A protein surface that is greasy in the middle and charged at the edges poses a double problem. The centre rewards nonpolar side chains that shed water, while the rim carries arginines and exposed backbone that need polar partners. The target here, a DUF6894 family protein from the Rhizobium/Agrobacterium group, presents such a site, and a 90-residue helical minibinder was changed step by step to fit it. Every structure and every outcome below was computed; nothing was tested at the bench, so whether any design truly binds is unknown.

Target sequence: MPKFFFHLRDETFLEDPDGSELPDLAAALASAKEDVRSLISERVRSGRLVGPAIMFIADETGADLASVSFKEVLSESAPWICE
Starting binder sequence: SKKAKPLSPEAKEALIEFFEERREVIENYVNKAPEVSPEELVVLLHIAYGPPAIAYLKKRGVPYPDEESVKNMIGKILLPMVEEFRAKLQ

Predicted complex (target, then binder):
Amino acid sequence: MPKFFFHLRDETFLEDPDGSELPDLAAALASAKEDVRSLISERVRSGRLVGPAIMFIADETGADLASVSFKEVLSESAPWICE
Amino acid sequence: SKKAKPLSPEAKEALIEFFEERREVIENYVNKAPEVSPEELVVLLHIAYGPPAIAYLKKRGVPYPDEESVKNMIGKILLPMVEEFRAKLQ
């Protein structure tokens, strides 16, 4: 399976040292969204502001394949507030 | 249907109880985030407290039609609470 690396850019840049073996980019995107949701949850519950941030998905060569912003995840998490 | 369904009075009351127990923590967060809109605050609080609220219903054995309906009710509980706290910052 291909290996994907999930790097977080906020005020700093935190690199994923290990990566994860996932079937394809769609699976990597889903995993990144879950990771972003977890990060947001932890910051809110610890009383920390959720600033702008982007999670980048890279391959083993370091090439950027895709990204998931915190804003994207917030927008997707809002649809249940309808009637 | 994909629309949110009504919750029983018992489920609604349990959710209200859950968020009232956390009123102070939520108010403290709202006070730290004056530049964040009430709608975005509800989303953030949903991400943080939604799963524990659903777990609370399960632990209590309170039935609900689906998780989307619970999430919808959580939003209806949180928005007035956030708006109340935001108004105090004036």

On the target, Ile40, Val44, Leu74, Ala78 and Ile81 offered nonpolar surface, Arg37, Arg45 and Arg48 brought charge, and Trp80 stood at one end. The binder's helix 2 ran across the middle. There Leu44 lay against Val44, Val50 and Leu74 of the target, and Ile47 met Arg37, Ile40, Ser41 and Ser77. From helix 1, the side chains of Tyr29 and Lys32 hydrogen-bonded to the target's backbone at Arg48 and Gly47. From helix 3, Asn72 did the same at Trp80. This starting design was the first lead.

**Design 1: Ala33→Met and Leu44→Arg**

Predicted affinity was far lower with these two changes, and the current lead stayed. Binder Ala33, in the loop after helix 1, had only grazed target Leu49, whereas Leu44 had sat on Val44, Val50 and Leu74. The model no longer placed the binder reliably, so no new contacts can be read. A likely reason is that Arg44 brought charge to a nonpolar patch.

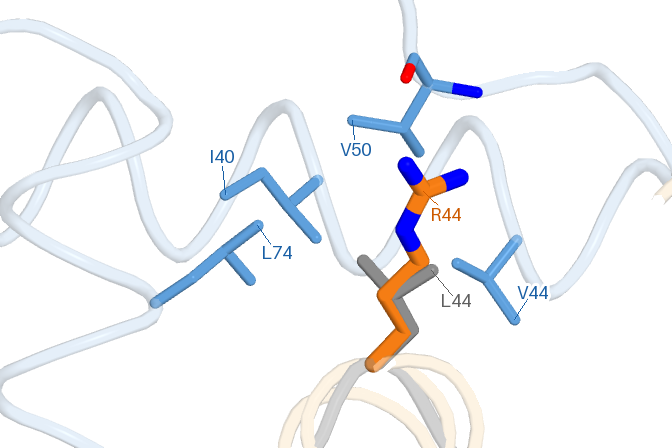
Leu44→Arg, laid onto the earlier design's pose, with the old side chain in gray, the new one in orange and target residues Ile40, Val44, Val50 and Leu74 in blue. Only one of the repeated predictions is pictured each time, with dashes for its possible hydrogen bonds; the description keeps to bonds found in a majority of the models.

**Design 2: Leu45→Arg and Ala48→Thr**

The modelled interface deteriorated badly, and the lead was kept. Both residues were on helix 2 of the binder: Leu45 had made slight contact with target Val44, and Ala48 had rested on the same valine. Neither new side chain had a dependable position in the prediction. Arginine's charge and threonine's extra bulk may both have suited this valine poorly, but the pair cannot be separated.

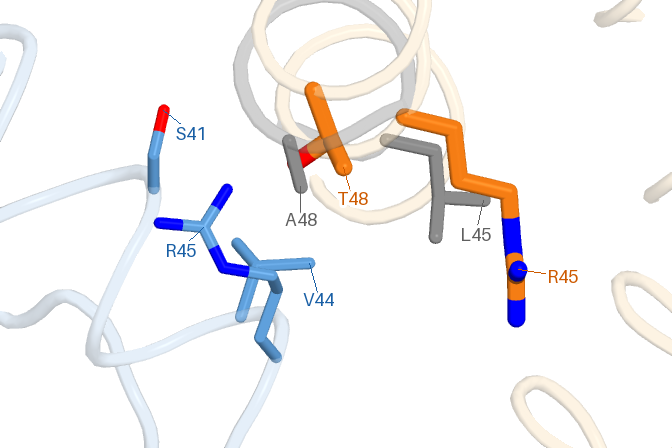
Ala48→Thr and Leu45→Arg near target residues Ser41, Val44 and Arg45.

**Design 3: Tyr29→Phe and Val43→Thr**

This design was predicted to bind less well than the current lead, which remained in place. On helix 1, Phe29 kept its contact with target Val44 but lost those with Gly47 and Arg48, along with the side-chain hydrogen bond to the Arg48 backbone. On helix 2, Thr43 held Leu74 and touched Ser77, but gave up Ala78 and Ile81. Phenylalanine lacks tyrosine's hydroxyl, which probably explains the missing hydrogen bond.

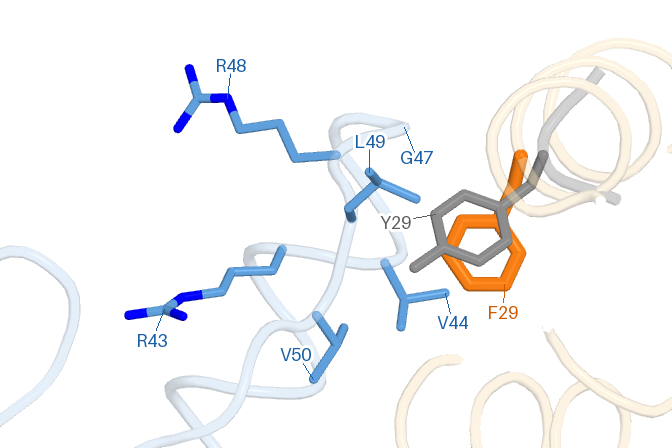
Tyr29→Phe beside target residues Arg43, Val44, Gly47, Arg48, Leu49 and Val50.

**Design 4: Tyr49→Leu and Asn72→Pro**

A large predicted loss of affinity followed, so the lead did not change. Tyr49, on helix 2 of the binder, had lain against target Arg45, and the Asn72 side chain on helix 3 had hydrogen-bonded to the backbone of Trp80. The new complex had no trustworthy arrangement. Proline has no side-chain polar group to replace that hydrogen bond, and it tends to disturb helices, which may have contributed.

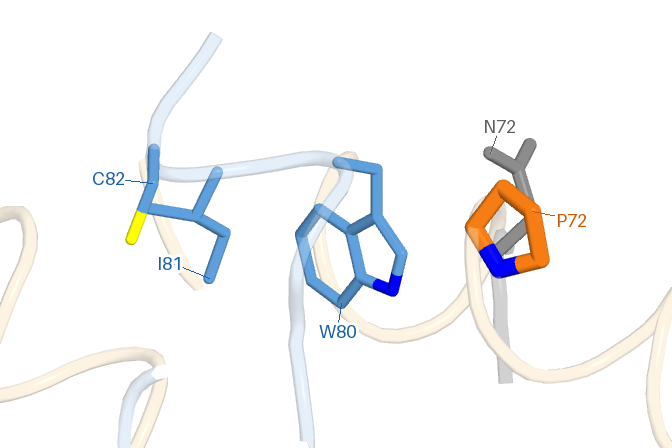
Asn72→Pro near target residues Trp80, Ile81 and Cys82.

**Design 5: Leu45→Gly and Ile47→Val**

Predicted affinity was lower, and the lead stood. Gly45 had no lasting contact with the target, while Val47 kept Arg37 and Ile40 but lost Ser41 and Ser77. There were gains nearby: Tyr29 reached Leu49 and its side chain hydrogen-bonded to the Val50 backbone, and the backbone of Ala48 bonded to Ser41. Tyr29 did, however, leave Arg48. Valine's shorter side chain plausibly accounts for the reduced reach at position 47.

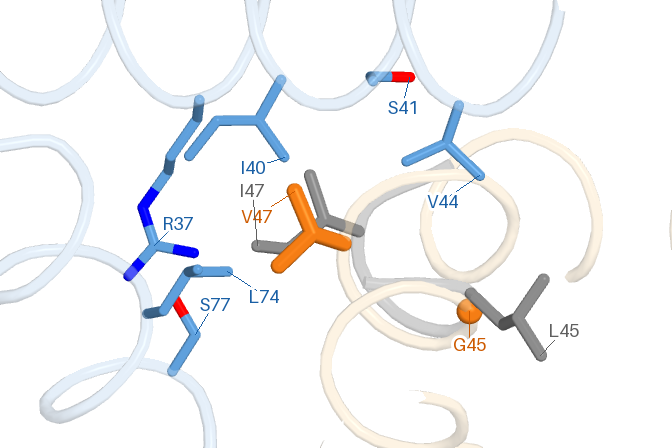
Ile47→Val and Leu45→Gly with target residues Arg37, Ile40, Ser41, Val44, Leu74 and Ser77.

**Design 6: Lys32→Met and Ile47→Phe**

The modelled interface was worse overall, despite new local contacts, and the lead was retained. Met32 exchanged the lysine's hydrogen bond to the Gly47 backbone for contact with Gly47, Arg48 and Leu49. Phe47 added Val73 and Leu74 on the target. Elsewhere, however, the binder's His46 and Lys71 both lost Trp80. The larger phenylalanine may have shifted the helices slightly, though the contacts cannot prove it.

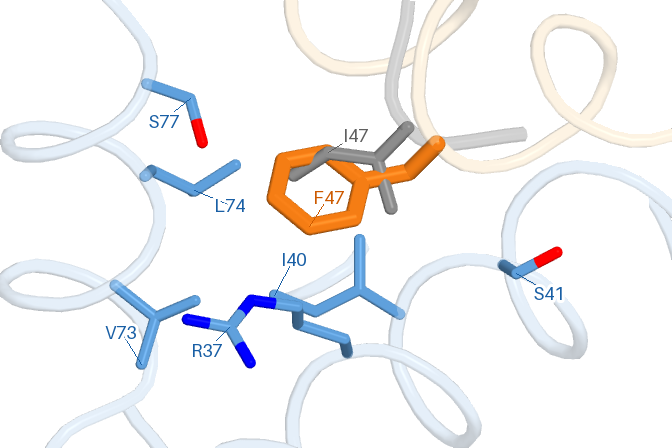
Ile47→Phe among target residues Arg37, Ile40, Ser41, Val73, Leu74 and Ser77.

**Design 7: Ala48→Met and Lys71→His**

Here the predicted affinity dropped sharply, leaving the lead as it was. Ala48 had fitted against target Val44 from helix 2, and Lys71 had rested on Trp80 from helix 3. With both replaced, the prediction could not settle on a binding arrangement. Methionine is much larger than alanine, so crowding at position 48 is a reasonable suspicion, though the histidine may share the blame.

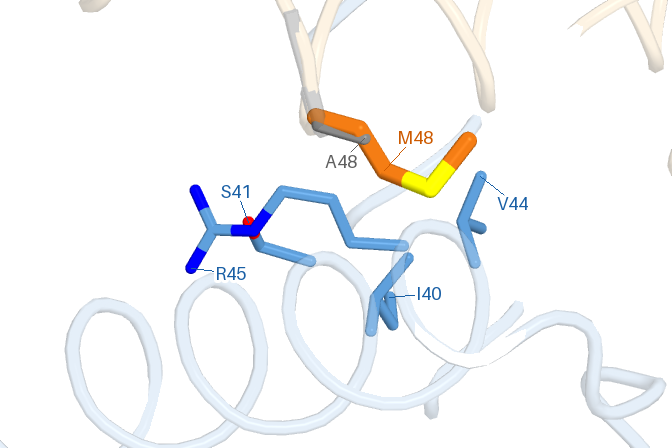
Ala48→Met, laid onto the earlier design's pose, with target residues Ile40, Ser41, Val44 and Arg45.

**Design 8: Lys3→Glu and Leu44→Lys**

Again the predicted loss was large, and the lead survived. Lys3, in a loop near the binder's start, had no lasting contact with the target, so its change has no visible link to the interface. Leu44 had covered Val44, Val50 and Leu74. With Lys44 the binder's placement became unreliable, as it had with Arg44, which fits the idea that positive charge is unwelcome there.

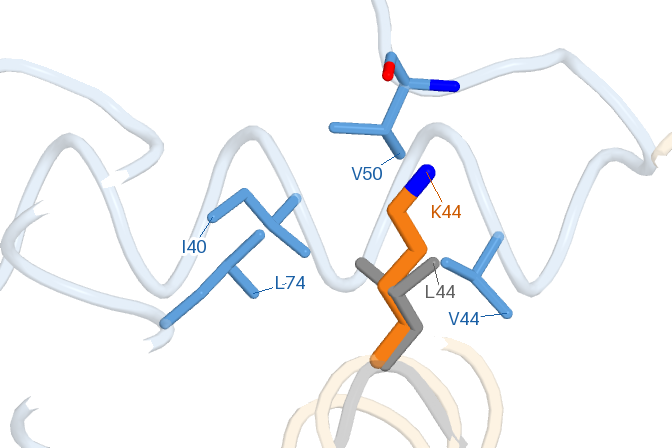
Leu44→Lys, laid onto the earlier design's pose, with target residues Ile40, Val44, Val50 and Leu74.

**Design 9: Ala48→Val and Asn72→Asp**

The prediction was much poorer than for the current lead, which was kept. Ala48 had touched target Val44, and Asn72 had reached the backbone of Trp80 through its side chain. Neither contact could be traced afterwards, because the modelled pose was not dependable. Valine added bulk at 48 and aspartate added negative charge at 72; either could have mattered.

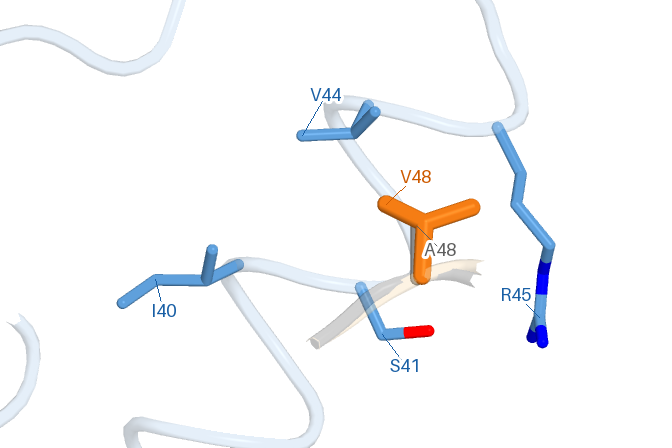
Ala48→Val, laid onto the earlier design's pose, with target residues Ile40, Ser41, Val44 and Arg45.

**Design 10: Ile47→Met and Asn72→Met**

These changes left predicted affinity essentially level, so the lead was not replaced. Met47 kept Arg37 and Ile40, gained Leu74, and formed a backbone hydrogen bond to Ser41, but no longer lay against Ser41 or Ser77. Met72 lost the hydrogen bond to the Trp80 backbone and met Glu83 instead. Ala48 also gained Ser41. Losses and gains appear to have roughly balanced, perhaps because methionine is nonpolar and close to isoleucine in size.

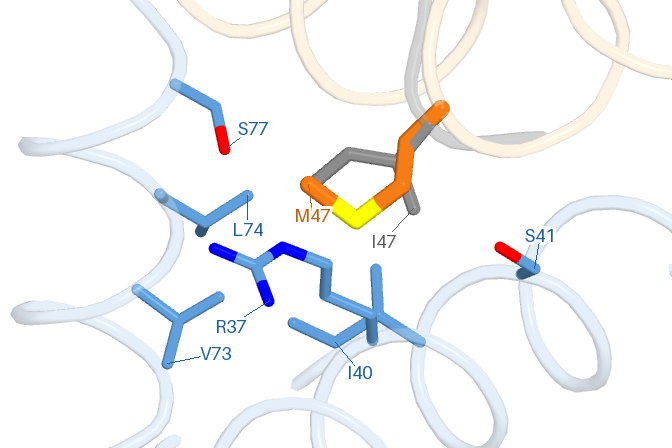
Ile47→Met with target residues Arg37, Ile40, Ser41, Val73, Leu74 and Ser77.

**Design 11: Glu40→Asp and Leu44→Val**

Predicted affinity fell a long way, and the lead held. Yet the contacts hardly showed it. Val44 of the binder still lay against Val44, Val50 and Leu74 of the target, and Tyr29 even gained Leu49. Asp40 lost only the light touch that Glu40 had made with Leu74. These contacts do not explain so large a drop.

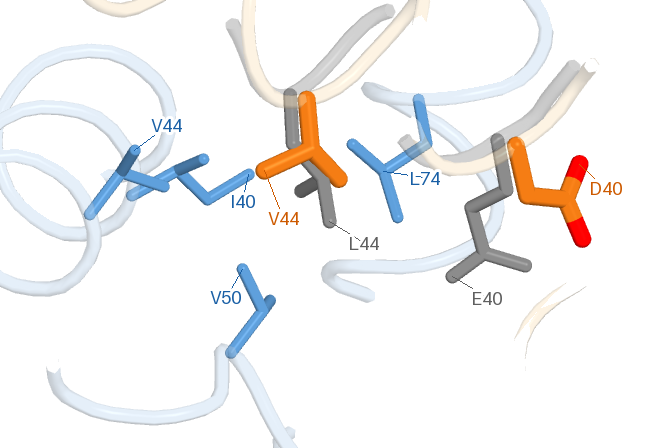
Leu44→Val and Glu40→Asp near target residues Ile40, Val44, Val50 and Leu74.

**Design 12: Lys32→Leu and Leu44→Tyr**

The modelled interface improved, and this design became the current lead. Leu32 gave up the lysine's hydrogen bond to the Gly47 backbone and settled against Gly47, Arg48 and Leu49. Tyr44 touched the same three residues as Leu44 had: Val44, Val50 and Leu74. Tyrosine's broad aromatic ring could cover that nonpolar patch more fully, but the two changes came together and neither can claim the gain.

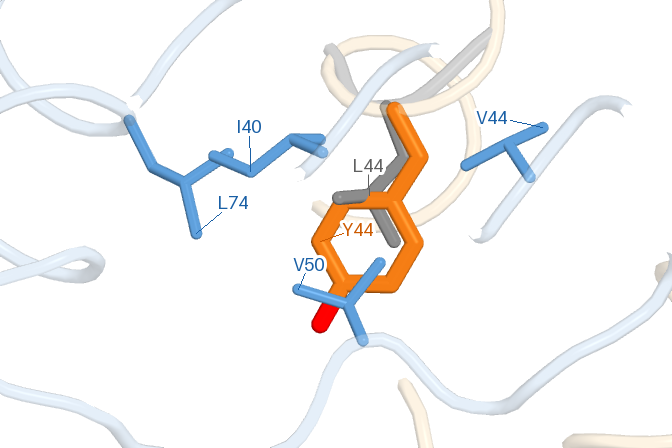
Leu44→Tyr against target residues Ile40, Val44, Val50 and Leu74.

**Design 13: Leu32→Gln and Val43→Ala**

Compared with the new lead, predicted affinity was far lower, so the lead stayed. Gln32 only skimmed Gly47 and Leu49, losing Arg48. Ala43 kept Leu74 but no longer reached Ala78, and Tyr29 lost Arg48 as well. A polar side chain at 32 and a smaller one at 43 both probably weakened the nonpolar contact.

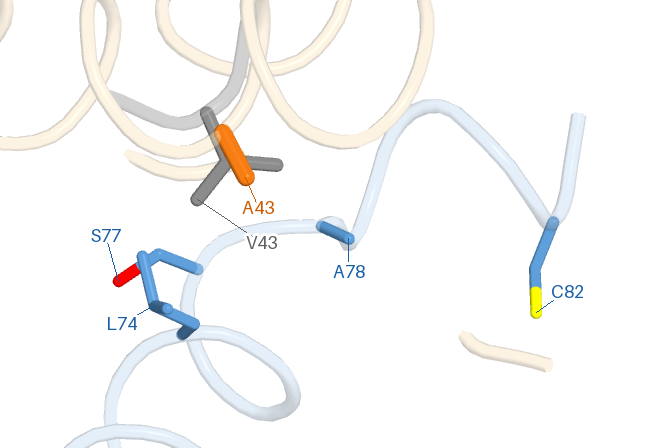
Val43→Ala near target residues Leu74, Ser77, Ala78 and Cys82.

**Design 14: Val42→Ala and Asn72→His**

This pair raised predicted affinity and was carried forward as the current lead. Ala42 lay more firmly against target Ile81 than Val42 had. His72 made solid contact with Trp80, where Asn72 in the previous lead had only brushed Trp80, Ile81 and Glu83. Glu39 gained Cys82 and His46 gained Ala78, while Val43 lost Ala78. Histidine's aromatic ring is a natural neighbour for tryptophan, which may be part of the reason.

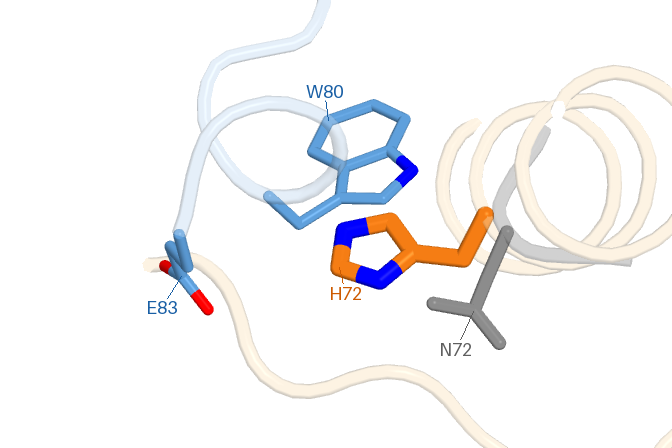
Asn72→His beside target residues Trp80 and Glu83.

**Design 15: Tyr29→Ile and Leu79→Ala**

A severe predicted loss resulted, and the lead was unchanged. Tyr29 had touched Val44, Gly47 and Arg48 and hydrogen-bonded through its side chain to the Arg48 backbone. Leu79, on helix 3, had lightly met Ile81. The changed binder had no reliable placement. Isoleucine cannot make the tyrosine's side-chain hydrogen bond, a probable part of the cost.

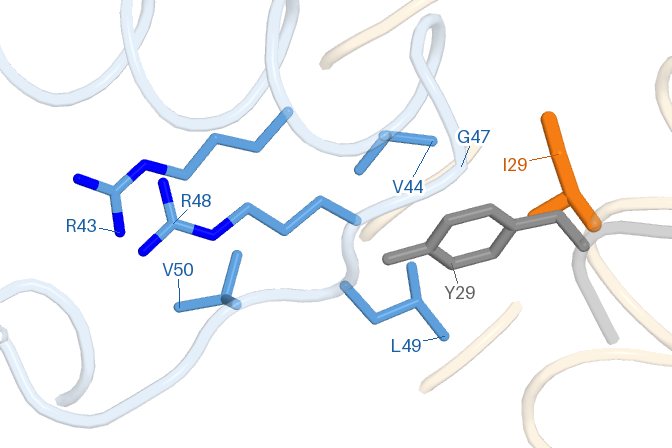
Tyr29→Ile near target residues Arg43, Val44, Gly47, Arg48, Leu49 and Val50.

**Design 16: Val43→Ile and Leu45→Val**

The design was predicted to be a weaker binder than the lead, which remained. Ile43 kept Leu74 but lost Ser77 and Ile81, so a larger side chain actually touched less of the target. Val45 lost the faint contact with target Val44, and Ile47 lost Ser41. The extra bulk at 43 may have fitted poorly, though the shorter residue at 45 changed too.

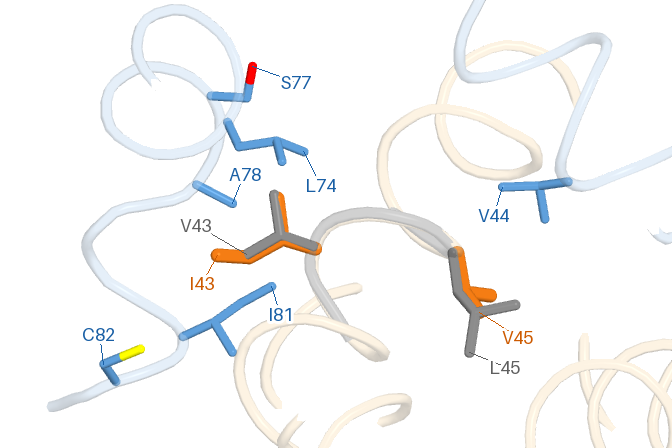
Val43→Ile and Leu45→Val with target residues Val44, Leu74, Ser77, Ala78, Ile81 and Cys82.

**Design 17: Ala33→Tyr and Leu79→Ile**

Predicted affinity was much lower, and the lead persisted, even though both new residues made contacts. Tyr33 lay against Gly47, Arg48 and Leu49, and its side chain hydrogen-bonded to the backbone of Gly47 and Leu49. Ile79 rested on Ile81. In exchange, Leu32 lost Arg48 and Leu49, and Glu39 lost Cys82. Tyr33 perhaps crowded out Leu32, but that hardly accounts for the size of the drop.

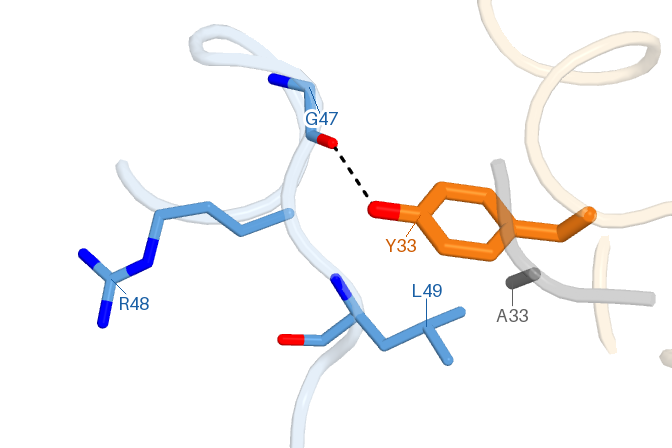
Ala33→Tyr with target residues Gly47, Arg48 and Leu49.

**Design 18: Leu45→Phe and His46→Phe**

With two phenylalanines side by side on helix 2, the modelled interface improved and the design became the current lead. Phe45 lay squarely on target Val44, which Leu45 had only grazed. Phe46 kept Ala78 and exchanged Ile81 for Trp80. Leu32 lost Arg48. Large aromatic, nonpolar side chains plausibly suited these neighbours, but the contribution of each is unresolved.

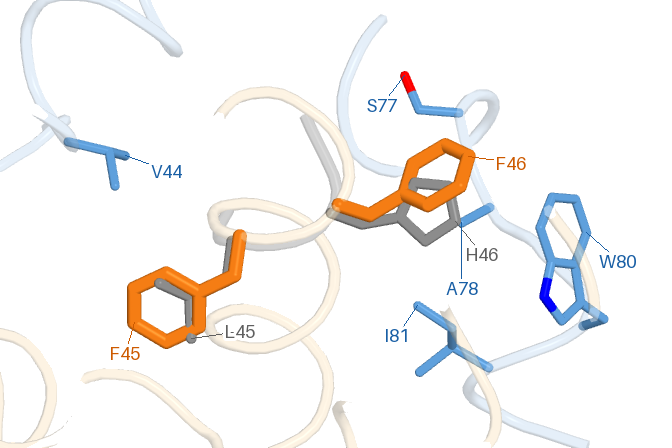
His46→Phe and Leu45→Phe with target residues Val44, Ser77, Ala78, Trp80 and Ile81.

**Design 19: Tyr29→Phe and Ala48→Ile**

Predicted affinity collapsed, and the lead was not displaced. Tyr29 had by then hydrogen-bonded through its side chain to the backbone of both Arg48 and Val50. Ala48 had touched Ser41 and Val44, with its own backbone bonded to Arg45. No dependable pose remained. The lost hydroxyl and the added bulk are both plausible causes.

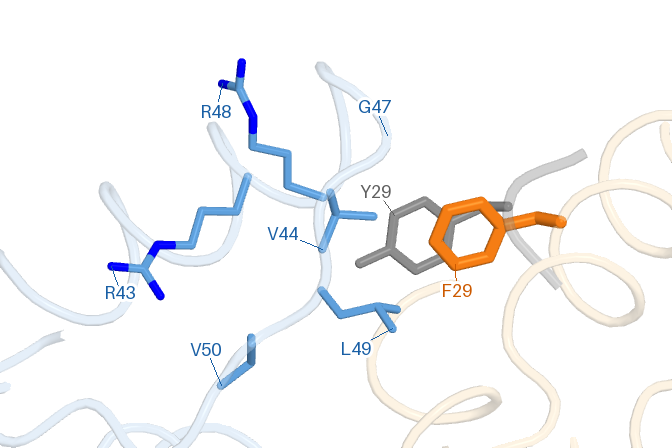
Tyr29→Phe near target residues Arg43, Val44, Gly47, Arg48, Leu49 and Val50.

The overall best was therefore the design with Phe45 and Phe46, which also carried Leu32, Ala42, Tyr44 and His72. Its predicted affinity was far higher than that of the starting design, and its modelled interface was confident.

Final binder sequence: SKKAKPLSPEAKEALIEFFEERREVIENYVNLAPEVSPEELAVYFFIAYGPPAIAYLKKRGVPYPDEESVKHMIGKILLPMVEEFRAKLQ

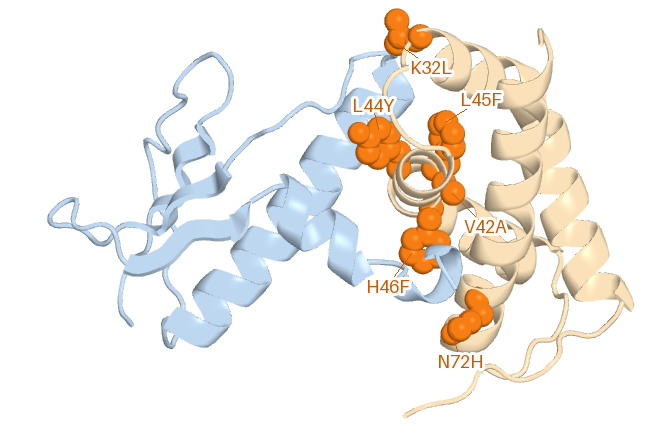
The whole final complex, with the target in pale blue, the binder in pale orange and the side chains that differ from the start as orange spheres.

**What this target wants from a binder**

The predictions favor a nonpolar helix 2 across the target's centre. Position 44 needs an uncharged side chain with good coverage: tyrosine was in an improved design, while arginine and lysine were in designs that lost their pose. Valine also fared badly, but alongside another change. Position 47 suits isoleucine, with methionine roughly equal in its pairing and valine and phenylalanine less favorable in theirs. At 43, valine outlasted threonine, alanine and isoleucine. Phenylalanine at 45 and 46 came with a gain, as did alanine at 42.

Position 48 appears to want something small. Threonine, methionine, valine and isoleucine all accompanied a lost pose, though never alone.

At the edges, Tyr29 combines an aromatic ring with a hydrogen bond to the target's backbone, and neither phenylalanine nor isoleucine was a successful substitute. Position 32 seems to favor leucine over glutamine, although methionine, in another pairing, did not help. Near Trp80, histidine at 72 belonged to an improved design, whereas proline and aspartate belonged to failed predictions.

What the predictions advise against is charge over the nonpolar centre, bulk at 48, and the loss of Tyr29's hydroxyl. They also caution that new contacts alone do not ensure a better design: Tyr33 made several, yet its design was predicted to be much weaker. Because the changes came in pairs, most of these lessons remain inferences that single changes would be needed to test.